Sequence changes in a minibinder against a Novosphingobium histidine kinase-like protein

The target was a histidine kinase-like protein from an unclassified Novosphingobium.

Target sequence: MRAPWLTTIALVVGELAVNSSKHGAIAHGGAITLSSEDQDGDIVITWHEVSNRPVQATSRDGGQGLNLINRIVRLREGAIDLDWQPDGLTARLRFKGGVAA

Starting 68-residue minibinder: MSVREQLRLIAANLEVLIELIEAEFGPGVEFRLRSDVEPSYTEEEREEIEEEAEEVIERIRERLKRRR

All structures and binding outcomes described here were computational predictions, and none was measured.

I21P+R34L+E52L+L64I probably impaired binding severely relative to the starting design. The original binder residues had touched target Ala17, the Thr33 to Ser36 strand, Thr7 and Lys22, among others, but the mutant could not be placed reliably on the target. Proline may have disrupted the binder's first helix, although its effect was not isolated.

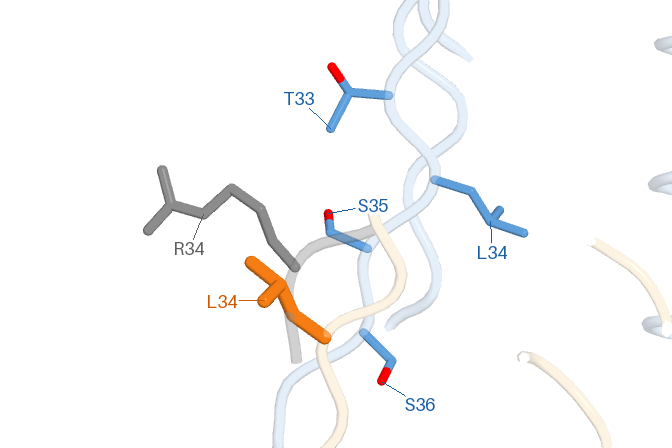
R34L is shown beside target Thr33 to Ser36, with the old side chain gray, the new one orange and target residues blue. Only one of the repeated predictions is pictured each time, with dashes for its possible hydrogen bonds; the text follows the consensus of the predictions, so the two can differ.

The modeled complex suggested that D36E tightened binding, and this mutant became the working design. The binder loop residue kept its hydrogen bonds to the backbone of target Ser36 and Asp38, but its charge no longer lay close to that of target Glu37. The longer side chain may have eased this repulsion.

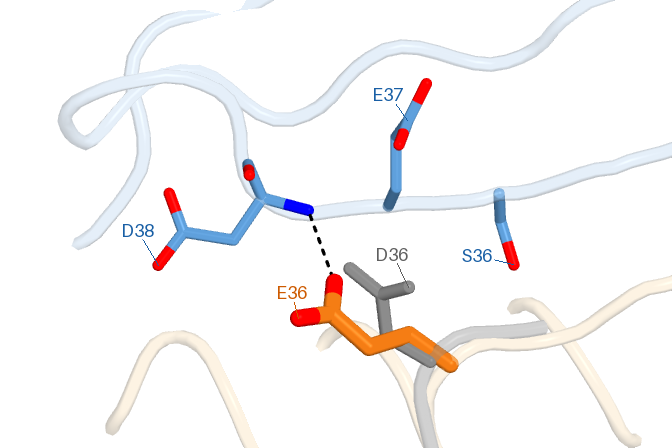
D36E is shown with target Ser36, Glu37 and Asp38.

In the predictions, V3L+L14Y+E45H+E52M looked like a large step backward. In the binder's first helix, Tyr14 reached beyond target Leu34 to Ser35 and Ile45, possibly crowding a hydrophobic site. In the second helix, Met52 lacked the hydrogen bond that glutamate had made to target Thr7. Either could have contributed, and the mutant was set aside.

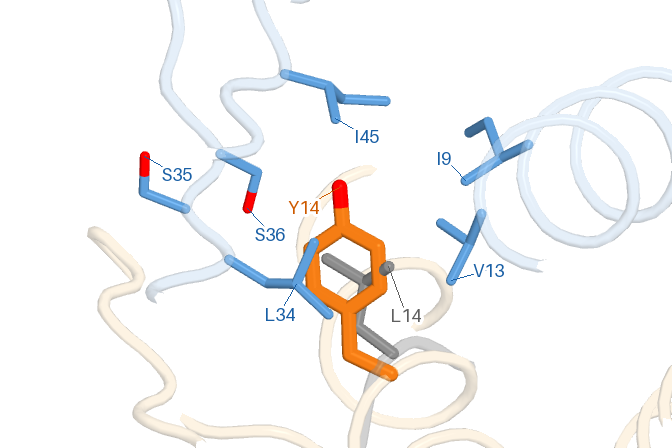
L14Y is shown among target residues including Leu34, Ser35 and Ile45.

When placed in the working design, V3K+E55A seemed favorable to predicted binding, and both changes were kept. Binder Val3, early in the first helix, had rested against target Asp38 and Gly97. Lysine instead lay along target Ile43 and Gly98 and hydrogen-bonded to the Gly41 backbone, a role suited to its long, amine-tipped chain. Binder position 55 made no lasting contact in either form, so Lys3 was the likelier contributor, though it was not tested alone.

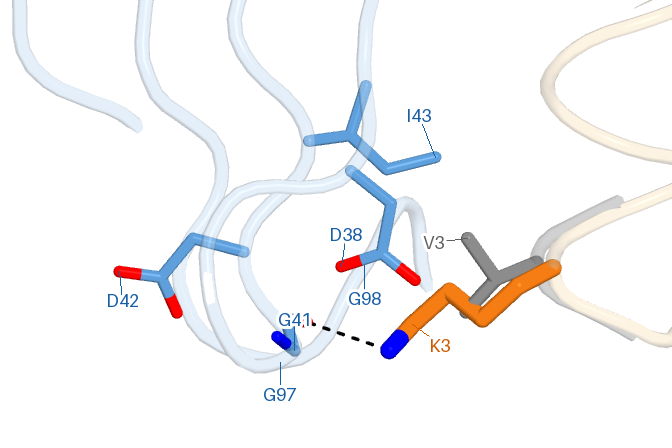
V3K is shown near target Asp38, Gly41, Ile43, Gly97 and Gly98.

After E48A, predicted affinity held roughly steady, and the change was not adopted. Glu48, in the binder's second helix, had only grazed target Met1, Arg2 and Ala3, and alanine still brushed Met1. There was apparently little interaction to lose in this background.

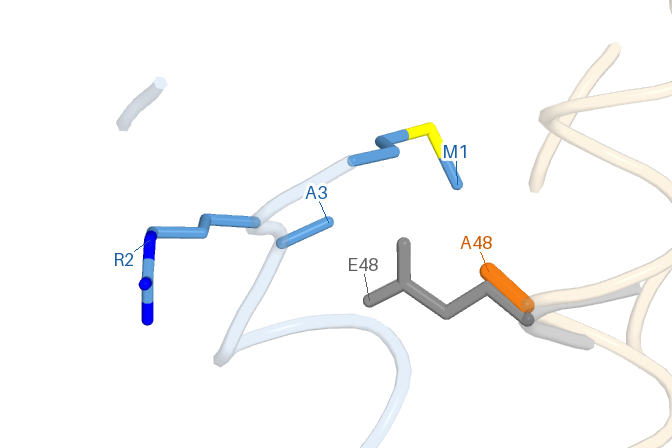
E48A is shown with target Met1, Arg2 and Ala3.

As a variant of the working design, L33W+R34L+E48V+E52D was predicted to be a weaker binder. On the binder strand, Leu34 preserved the backbone pairing and Trp33 added contact with target Leu34 and Ser35, while binder Asp52 hydrogen-bonded to target Thr7. However, binder Leu7, Phe25 and Phe31 lost contact with target Ser36, Ser21 and Trp47, respectively. The bulky tryptophan may have disturbed the surrounding fit.

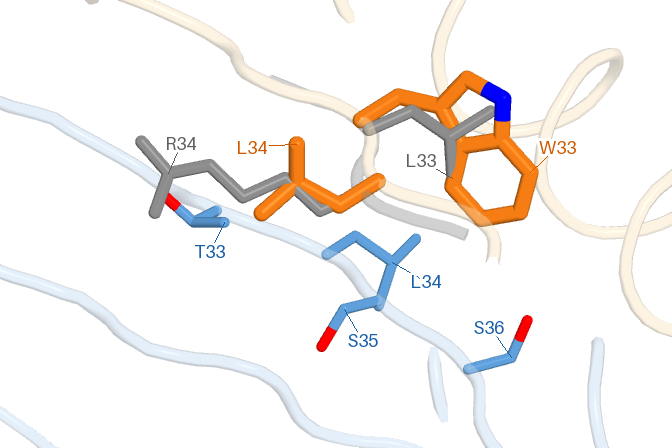
R34L and L33W are shown along target Thr33 to Ser36.

L7V probably impaired binding. Leu7, in the binder's first helix, had reached target Ile43, whereas valine touched only the polar stretch from Ser36 to Asp38. The hydrogen bond from binder Lys3 to target Gly41 also disappeared. Leucine's extra length appeared to matter for reaching the hydrophobic surface.

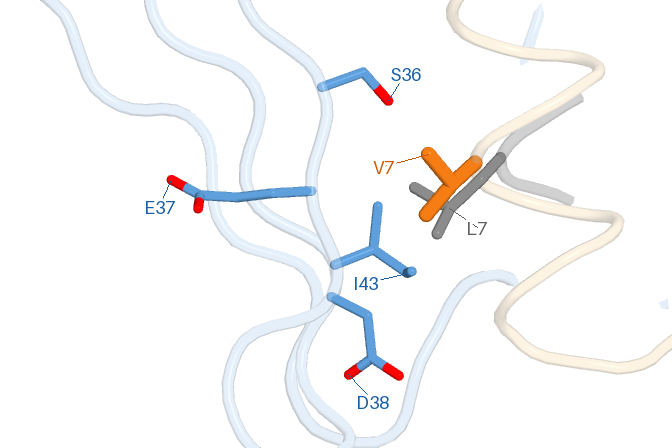
L7V is shown with target Ser36, Glu37, Asp38 and Ile43.

Modeling suggested that L17I+R34E+E52A+V56A tightened binding, and all four changes entered the working design. Binder Ile17 stayed against target Val13, and Glu34 maintained the strand pairing. Binder Ala52 sat against target Leu6 and Thr7, and Ala56 against target Ala10, while binder Glu48 gained contact with target Ala3 and Leu6. Smaller side chains may have let the second helix settle closer to the target helix, but no single change could be credited.

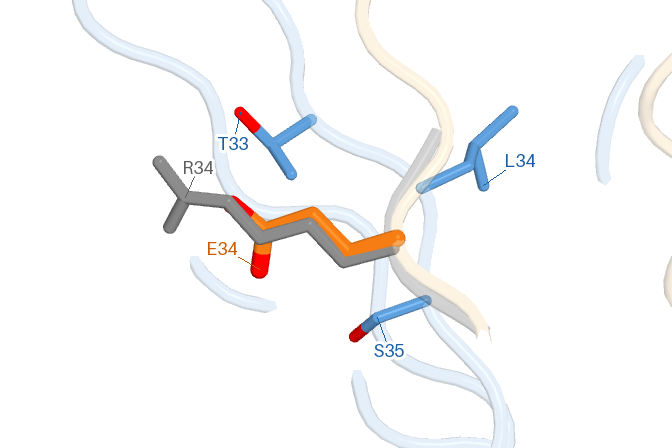
R34E is shown with target Thr33, Leu34 and Ser35.

The E30A+E34R mutant looked about even in predicted binding and was not retained. Both binder strand positions kept their main-chain hydrogen bonds, position 30 to target Gly30 and Ile32, and position 34 to target Leu34 and Ser36. Such bonds need no particular side-chain charge, and the result suggested that Glu34 had contributed little to the preceding gain.

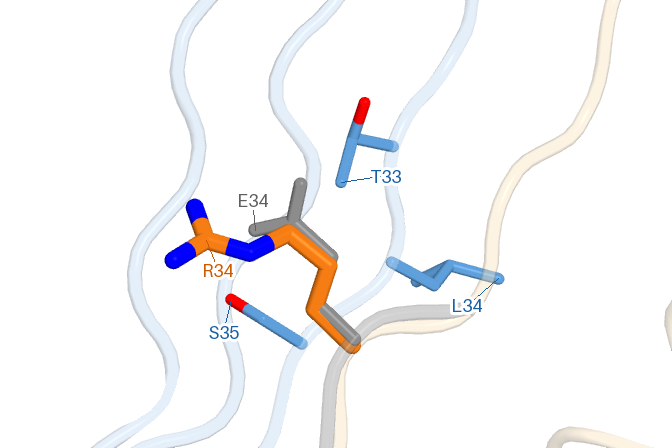
E34R is shown with target Thr33, Leu34 and Ser35.

I10V+L20V+E34P+A52E seemed strongly unfavorable to modeled binding. Binder Pro34 lost the main-chain hydrogen bonds to target Leu34 and Ser36, consistent with proline having no amide hydrogen to donate. Binder Val10 still touched target Trp5, Ile9 and Ile45, position 20 stayed out of contact, and Glu52 formed a salt bridge with target Arg2. Broken strand pairing was a plausible cause, although the other changes may have added to the loss.

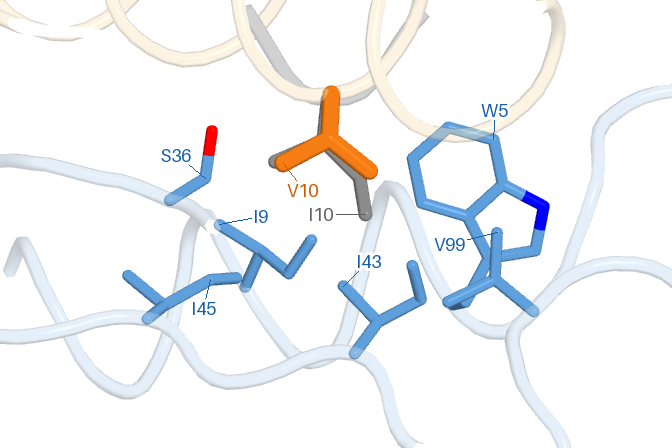
I10V is shown among target residues including Trp5, Ile9, Ile45 and Val99.

As a result of A52L, predicted affinity decreased. Leucine contacted target Leu6 and Thr7 as alanine had, but binder Glu48 lost its packing against target Ala3, and binder Ile21 against target Ala17. This single change supported the inference that a small residue at position 52 let the helices fit together better.

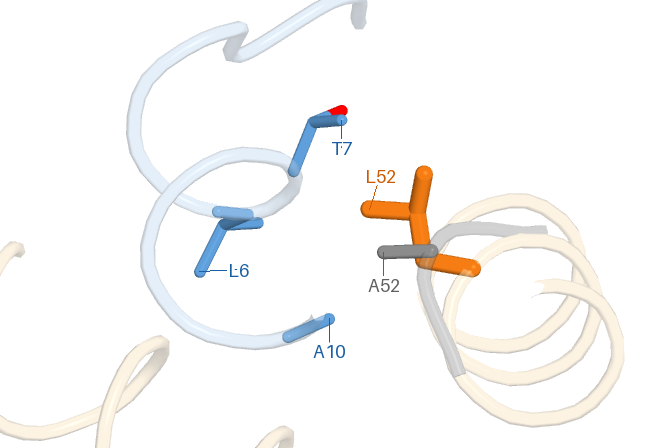
A52L is shown with target Leu6, Thr7 and Ala10.

Compared with the working design, K3V+E51R+A52E+R63E was computed to be a far weaker binder. Binder Val3 could not reproduce lysine's hydrogen bonds to the backbone of target Gly41 and Gly97. In the second helix, Glu52 restored bulk beside target Thr7, despite hydrogen-bonding to it, and position 63 exchanged a salt bridge with target Glu15 for one with Lys22. Binder Arg51 made no persistent contact, leaving the other three changes as the likelier causes.

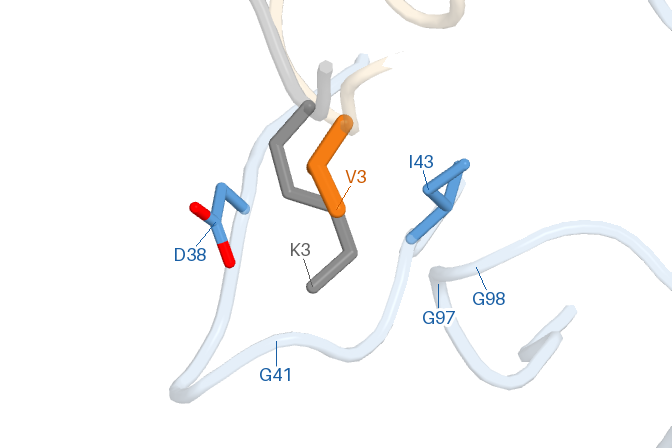
K3V is shown near target Asp38, Gly41, Ile43, Gly97 and Gly98.

K3R+E36D+A52E+A56I probably weakened binding. Binder Arg3 kept lysine's hydrogen bonds and added a salt bridge to target Asp38, but binder Asp36 again placed its charge near target Glu37. The larger binder residues Glu52 and Ile56 shifted their contacts along the target helix to Ala10 and Gly14. Repulsion and crowding may have outweighed the new salt bridges, which included one from Glu52 to target Arg2.

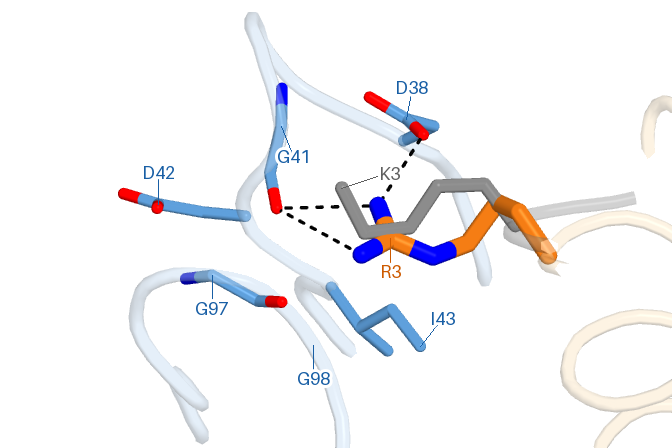
K3R is shown near target Asp38, Gly41, Ile43 and Gly97.

The modeled complex indicated that E45D left binding essentially unchanged, so glutamate was kept. This residue in the binder's second helix traded contact with target Met1 for a salt bridge to Arg2. An ion pair at the target's presumably mobile terminus may have been worth little.

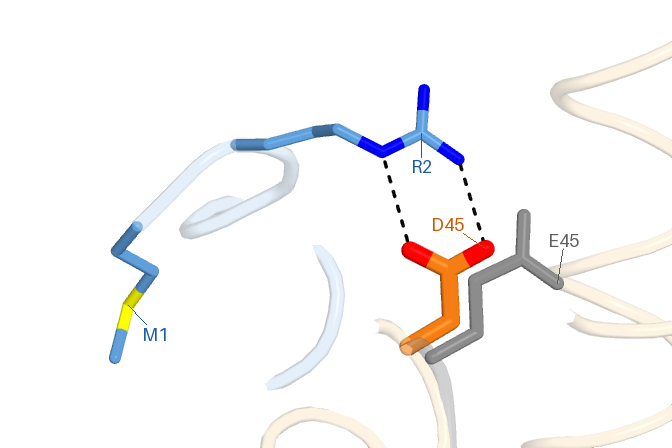
E45D is shown with target Met1 and Arg2.

L33N looked neutral in the predictions and was not carried forward. Leucine on the binder strand had rested against target Leu34, which asparagine only skimmed, and binder Glu34 lost its main-chain hydrogen bond to target Ser36. The contacts did not explain why these losses were tolerated.

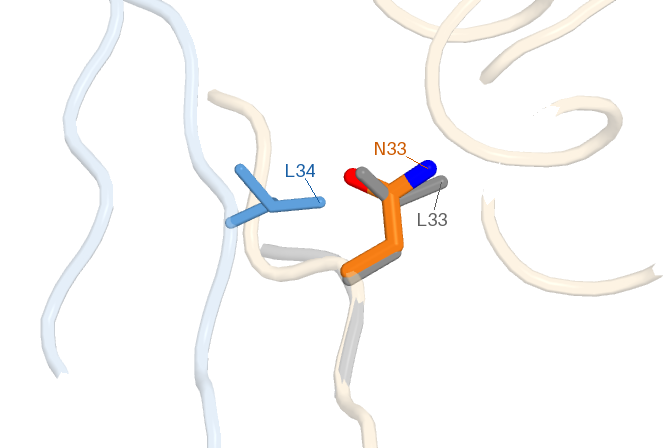
L33N is shown with target Leu34.

When placed in the working design, F25L+E44A seemed inconsequential for predicted binding, and neither change was adopted. At the end of the binder's first helix, Leu25 gave up target Ser21 but kept Ile26, suggesting that a smaller hydrophobic residue sufficed. Binder position 44 had no stable contact before or after.

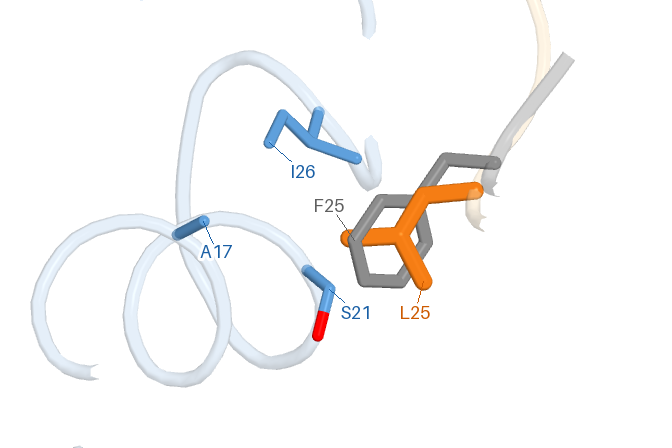
F25L is shown with target Ala17, Ser21 and Ile26.

The best design overall carried V3K+L17I+R34E+D36E+E52A+E55A+V56A and was predicted to bind far better than the starting design, with a confidently modeled interface.

Final sequence: MSKREQLRLIAANLEVIIELIEAEFGPGVEFRLESEVEPSYTEEEREEIEEAAEAAIERIRERLKRRR

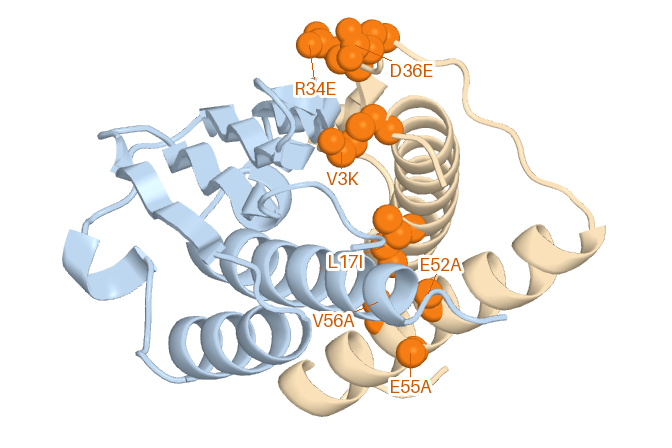
The final complex is shown with the target pale blue, the binder pale orange and side chains that differ from the start as orange spheres.

Taken together, the predictions favored a binder strand paired through positions 30, 32 and 34 with the target backbone from Gly30 to Ser36. Side-chain charge at 30 and 34 appeared to matter little. In the first helix, hydrophobic binder residues at 7, 10, 14, 17, 18, 21 and 25 covered a target surface that included Ile43, Ile45, Leu34, Val13, Ala17 and Ile26, with leucine preferred to valine at 7. The favored designs also had a long hydrogen-bond donor at binder position 3, reaching the target backbone at Gly41, and glutamate rather than aspartate at 36, beside target Glu37.

Along the second helix, the predictions favored alanine at binder position 52 and, less certainly, at 56, facing target Leu6, Thr7 and Ala10. Binder Arg59 and Arg63 paired with target Glu15 in the best design. The clearest things to avoid were shortening binder residue 7 or 36 and enlarging residue 52. Proline at 21 or 34 and large aromatic residues at 14 or 33 also accompanied weaker predicted binding, although they were tested only alongside other changes.